Interviewer: What surface does the binder cover on ferrous iron transport protein A from Acidobacteriota?

The target sequence, possibly one domain of the protein: MNLYQARSLSLLRISLISGGWGVRRNLNQLGLHVGDEISVVRKAPFGGPLVVDTRGHRVAIGRRLAEKIGVEVLP

The starting 86-residue minibinder: MTAAERLVRILEIVLLALEVALENGGPASPVFISPETLDAARREARAALRRARRFRRAGQSDSPEFERFAREQKEAIRKFNREHFN

Structure prediction before any mutation:
Amino acid sequence: MNLYQARSLSLLRISLISGGWGVRRNLNQLGLHVGDEISVVRKAPFGGPLVVDTRGHRVAIGRRLAEKIGVEVLP
Amino acid sequence: MTAAERLVRILEIVLLALEVALENGGPASPVFISPETLDAARREARAALRRARRFRRAGQSDSPEFERFAREQKEAIRKFNREHFN
């Protein structure tokens, strides 16, 4: 599933970042890497960004980019 | 939940997302959004939130004034998201 599909308060692991090296570099600079555990703090309404927590930092991720991030739901 | 309580919650989430984006120097997005644009949106969201809270305190979730205000805020949020977070 992709990150935009995840529910609020979900605990996830990033399994894939699609969209090329530039997208991966942008996300890596914000502290988001394949293999990272993240949680969805809130989803802004009306196609707005997701706020995720990664290791105590919050990142706002736009819808199109969130759709390029593959995740798996953690138990 | 009243309609005013729902609008307050919506605006709180919108404001949180804008504040996080500003702290990061912008959202993670393929489309650039200037800090000035984000800060202007944050100021507007703060003002709207203050007004939504006044409606909630006054119990005015059914008034024509509240309904017009709520519609205008939801439309503004949709437009901003379409232009900047899509």

Designer: It covers strands bearing the target's R42 and R58 through I61, the P45–F46 loop, and a helix beginning at R63. It uses its first and third helices and adjoining loops. All structures and outcomes here are computed predictions, plausible but unmeasured.

Interviewer: The first step is L16E/P27R. What's its predicted effect on binding?

Designer: Positive. On the binder's first helix, E16 keeps leucine's contact with target R42 and adds salt bridges to R42 and R58. In the loop, R27 trades proline's contact with target A60 for L30 and a hydrogen bond to Q29. Either replacement could be responsible, and both enter the current lead.

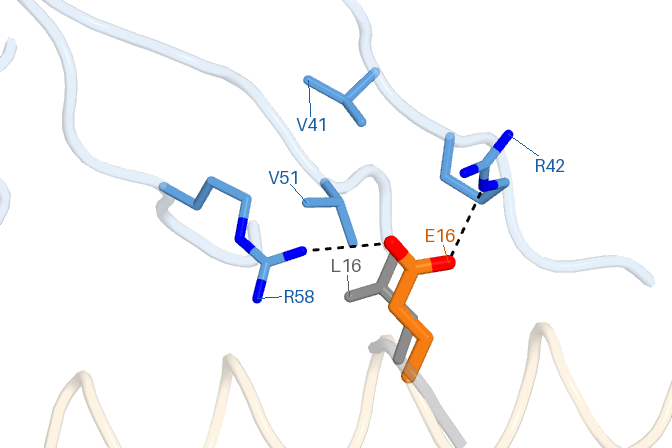
L16E beside target R42, V51 and R58, with the old side chain gray, the new orange and the target blue. In every panel, a dashed line is a polar contact in that particular model; the description keeps to bonds found in a majority of the models.

Interviewer: Is N81T/N86Q an improvement or a regression?

Designer: A predicted regression. The binder's N81, on the third helix, hydrogen-bonds to the backbone of target P45 and F46, whereas threonine only grazes that loop. At the binder's tail, Q86 loses asparagine's hydrogen bond to target R63. Either loss may matter.

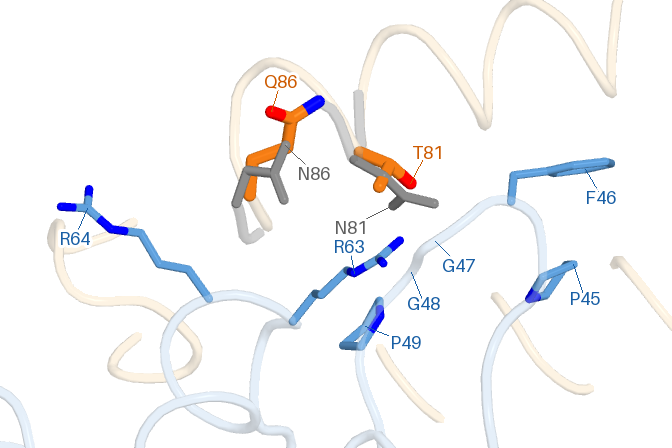
N81T/N86Q with target P45, F46, R63 and R64.

Interviewer: True or false: R6E/V20I would cost some binding.

Designer: False; predicted binding is about the same, so the current lead stays. On the first helix, position 6 has no lasting target contact either way. Isoleucine at 20 covers target V51 and R58 through A60 as valine does, suggesting its extra carbon is merely tolerated.

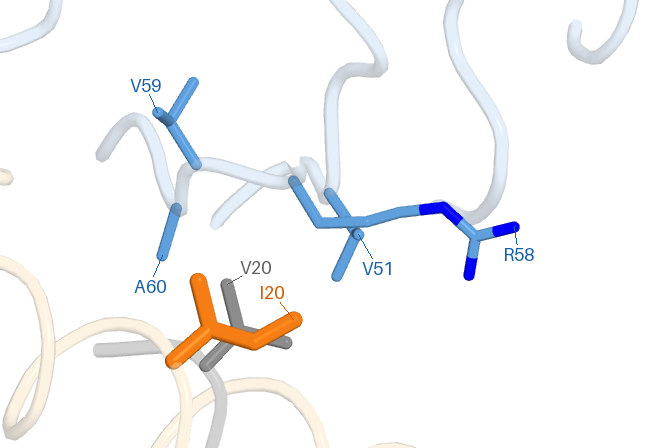
V20I with target V51, R58, V59 and A60.

Interviewer: Would you estimate that A17L/R27L strengthens, weakens or preserves binding?

Designer: Weakens it greatly, by this estimate. On the first helix, L17 presses against target A44, P49 and V51, which alanine only brushes. L27 loses the hydrogen bond to target Q29. Binder V14 and N24 also lose contacts, so the bulk at 17 may displace the helix, though neither replacement is isolated.

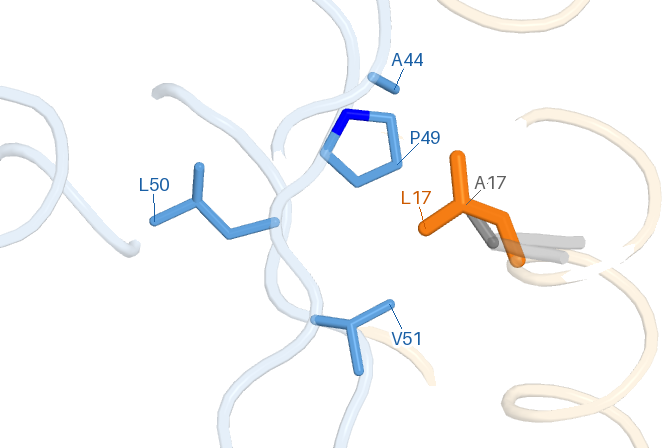
A17L with target A44, P49 and V51.

Interviewer: What effect is expected from R9D/N24D?

Designer: A negative one. On the first helix, D9 removes a positive charge near target R42. D24 keeps asparagine's hydrogen bond to the target's A60 backbone but loses the one to R58. Aspartate's side chain cannot donate a hydrogen bond, which may outweigh any relief from repulsion.

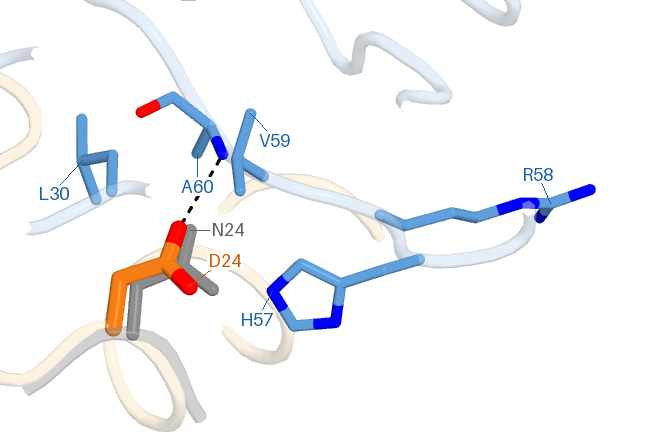
N24D with target L30, R58, V59 and A60.

Interviewer: Does V31E improve on the current lead or fall behind it?

Designer: It improves predicted binding and is carried forward. Valine at this loop position has no stable contact, and glutamate only skims target N26. Elsewhere, binder P30 and F85 gain backbone hydrogen bonds to target N26 and R64, respectively. The loop may settle better, but E31's own contacts don't explain the gain.

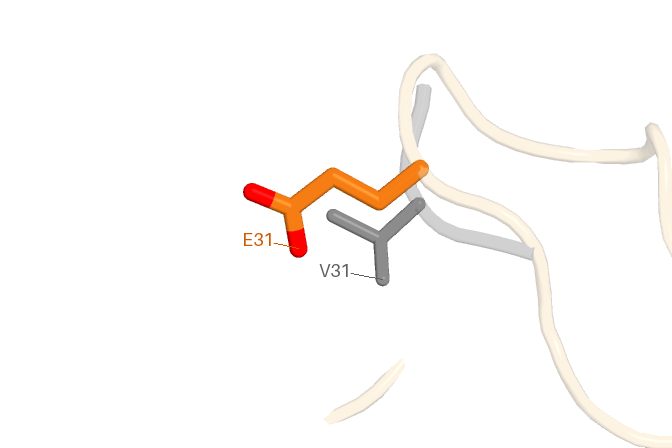
V31E, with no target residue near enough to be drawn.

Interviewer: True or false: I10A would lose binding.

Designer: True, in the prediction. The first helix's I10 rests against target P45 and F46, while alanine reaches only F46. Binder N81 also loses its hydrogen bond to target P45. The larger hydrophobic side chain probably helps seat this target loop.

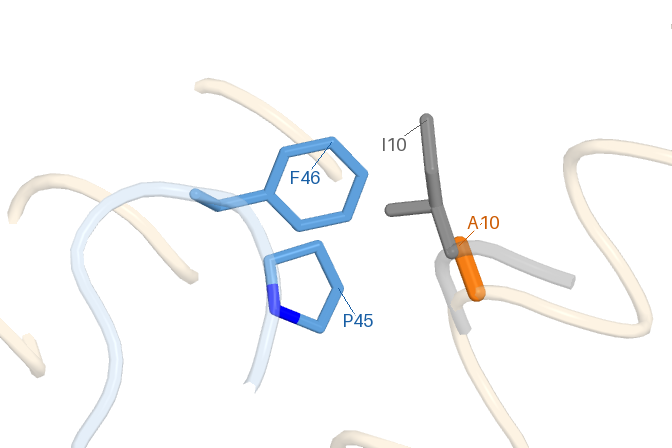
I10A with target P45 and F46.

Interviewer: What's your best estimate for A17N/N86Y: stronger, weaker or unchanged?

Designer: Much weaker, as modelled. Unlike alanine, N17 hydrogen-bonds to target R42 and lies firmly against P49 and V51, but binder E16 loses its salt bridge to target R58. Y86 keeps the tail's contact with target R63 and adds R64. Crowding at 17 is again plausible, though the tyrosine may share the blame.

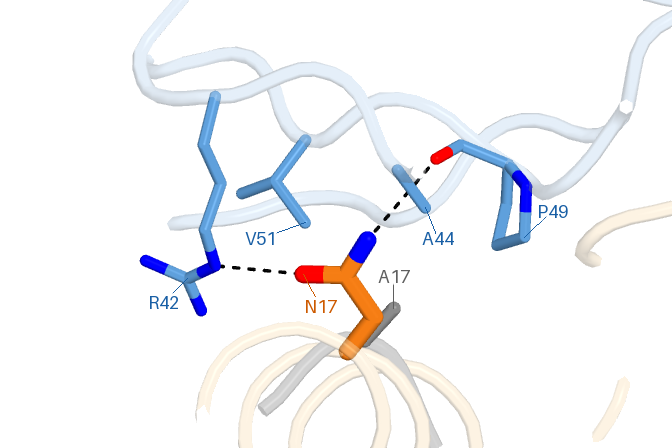
A17N with target R42, A44, P49 and V51.

Interviewer: What's the computed effect of A28I?

Designer: Negative. This loop residue keeps its contact with target A60 and its backbone hydrogen bond to G62, and now reaches I61. However, binder P30 loses its hydrogen bond to target N26. A branched side chain may shift the loop at a cost exceeding the added packing.

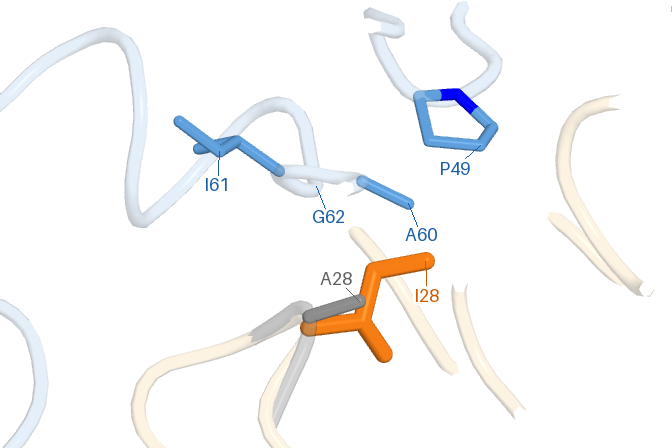
A28I with target A60, I61 and G62.

Interviewer: Is F85T an advance or a regression?

Designer: A regression in predicted binding. At the end of the third helix, F85 lies against target P49 and G62. Threonine loses P49 and the backbone hydrogen bond to target R63. The ring probably both covers the proline and positions the binder's backbone.

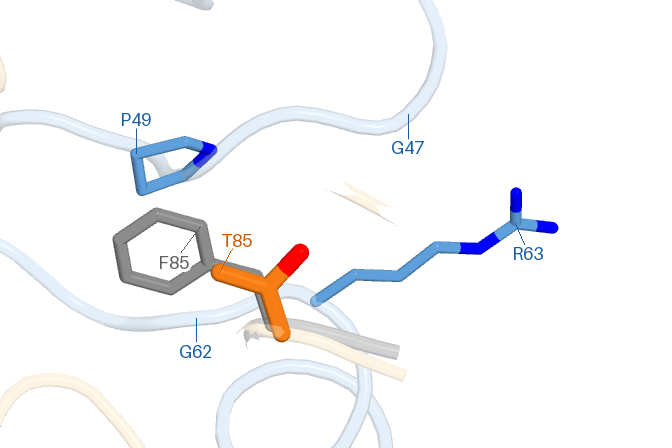
F85T with target P49, G62 and R63.

Interviewer: True or false: I13T/N81T would give up some binding.

Designer: True, a loss is predicted. On the first helix, T13 still meets target R42, A44 and P45, but offers less hydrophobic surface than isoleucine. T81 loses the hydrogen bonds to the target's P45–F46 backbone. This step cannot separate those effects.

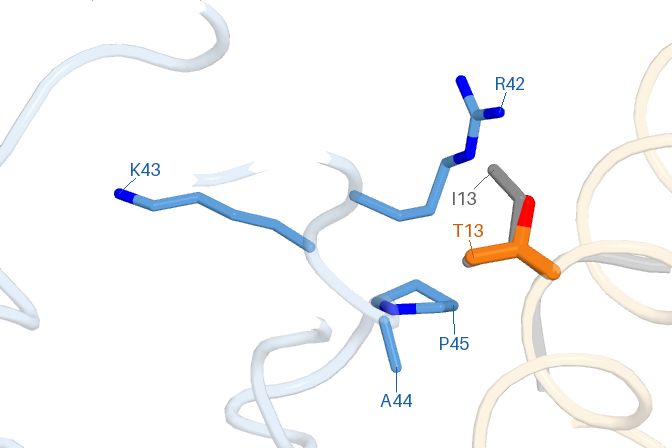
I13T with target R42, A44 and P45.

Interviewer: With E31 now in the current lead, does N81T/N86Q strengthen, weaken or preserve binding?

Designer: Weakens it, by this estimate. T81 again gives up asparagine's hydrogen bonds, and Q86 only brushes target R63, where N86 sits snugly. Binder F85 also loses its backbone bond to target R64. E31 apparently doesn't compensate.

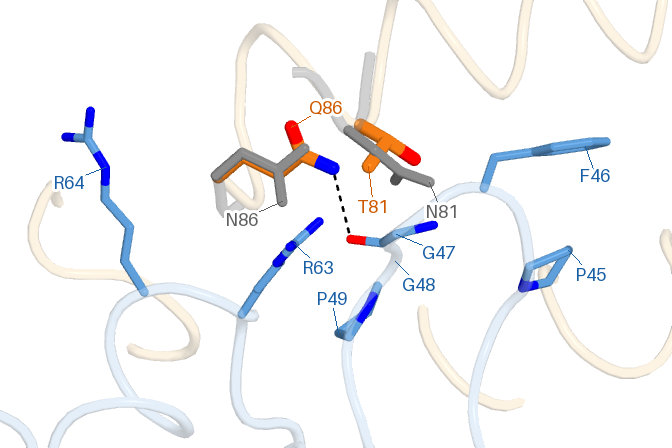
N81T/N86Q with target P45 through P49, R63 and R64.

Interviewer: What's the predicted effect of V20L?

Designer: Negative. Leucine meets the same target residues as valine, V51 and R58 through A60, and other binder residues even gain contacts, so the contacts don't explain it. Since isoleucine is tolerated, this strand surface may prefer a side chain that branches close to the backbone.

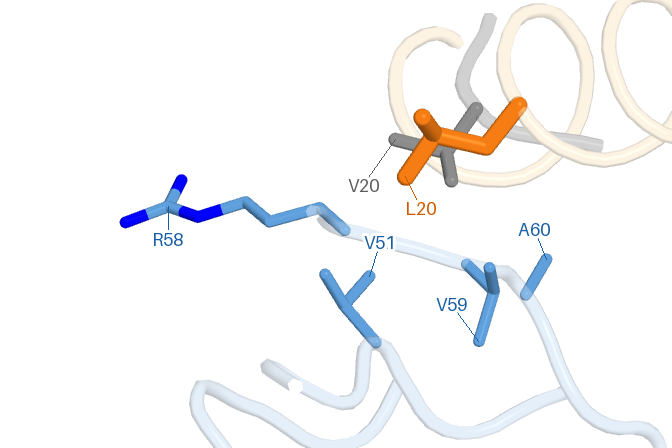
V20L with target V51, R58, V59 and A60.

Interviewer: Improvement or regression for I10A/N81T?

Designer: A large predicted regression. A10 still touches target P45 and F46, with less bulk, while T81 rests on G48 and P49 without asparagine's hydrogen bonds. This fares worse than I10A alone, suggesting N81T adds its own cost by further loosening the hold on the same loop.

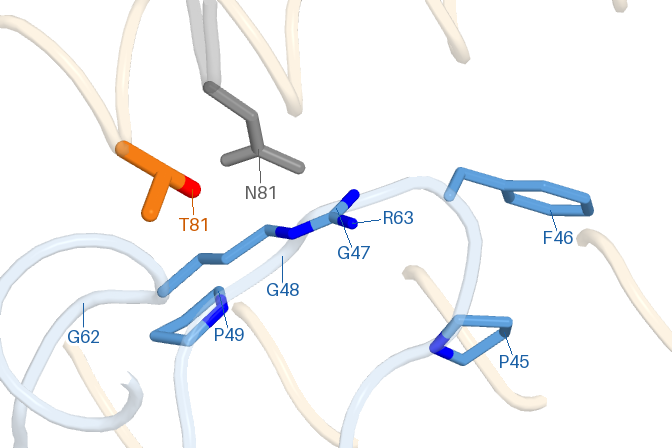
N81T with target P45, F46, G48 and P49.

Interviewer: True or false: S29N would cost binding.

Designer: False; binding is expected to hold about level, and the current lead keeps serine. In the loop, N29 retains the backbone hydrogen bond to target N26 and adds bonds to the R64 and L65 backbone. Binder E31 gains a salt bridge to target R64, but binder P30 and F85 lose hydrogen bonds, perhaps cancelling the gains.

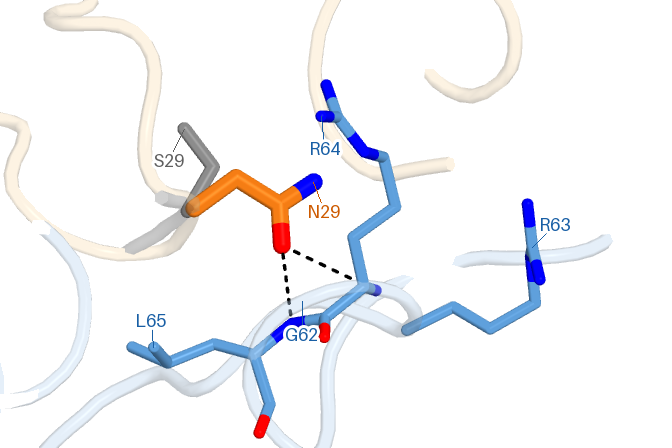
S29N with target G62, R64 and L65.

Interviewer: Does R9Y/I13T strengthen, weaken or preserve binding, by your estimate?

Designer: Weakens it, as computed. Y9 removes the like charge beside target R42 but makes little contact. T13 keeps isoleucine's target partners, R42, A44 and P45. Reduced hydrophobic burial at 13 would fit both steps containing I13T, although it never appears alone.

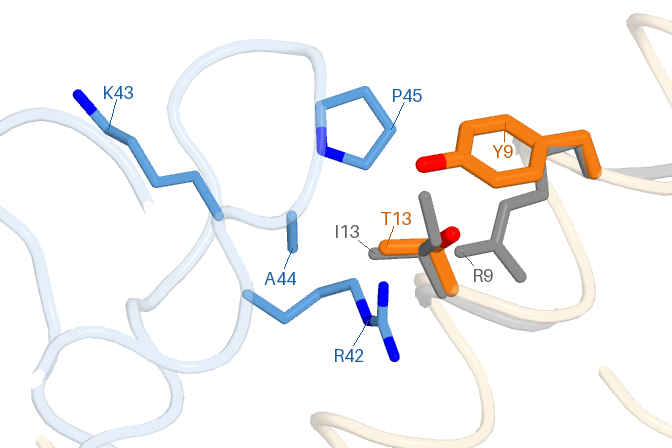
R9Y/I13T with target R42, A44 and P45.

Interviewer: Which design comes out best overall?

Designer: The one carrying L16E/P27R/V31E. It is predicted to bind far better than the start, with a confidently modelled interface.

Its sequence: MTAAERLVRILEIVLEALEVALENGGRASPEFISPETLDAARREARAALRRARRFRRAGQSDSPEFERFAREQKEAIRKFNREHFN

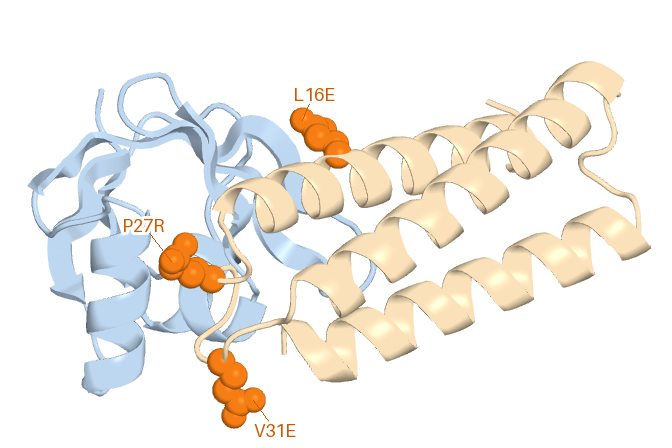
The whole final complex, with the target pale blue, the binder pale orange and the L16E/P27R/V31E side chains as orange spheres.

Interviewer: What does this target want from a binder?

Designer: The predictions favor substantial hydrophobic side chains at binder positions 10 and 85, and probably 13, around the target's P45, F46 and P49. They favor valine or isoleucine at binder position 20, and apparently asparagines at 24 and 81 to bond with the target's backbone.

They also favor binder E16 facing target R42 and R58, together with binder R27 near target Q29, and glutamate at binder position 31. They argue against enlarging the binder's A28 and, less certainly, A17, against leucine at 20, and against trimming I10 or F85. Extra contacts alone don't ensure better predicted binding, especially when existing hydrogen bonds or salt bridges are lost.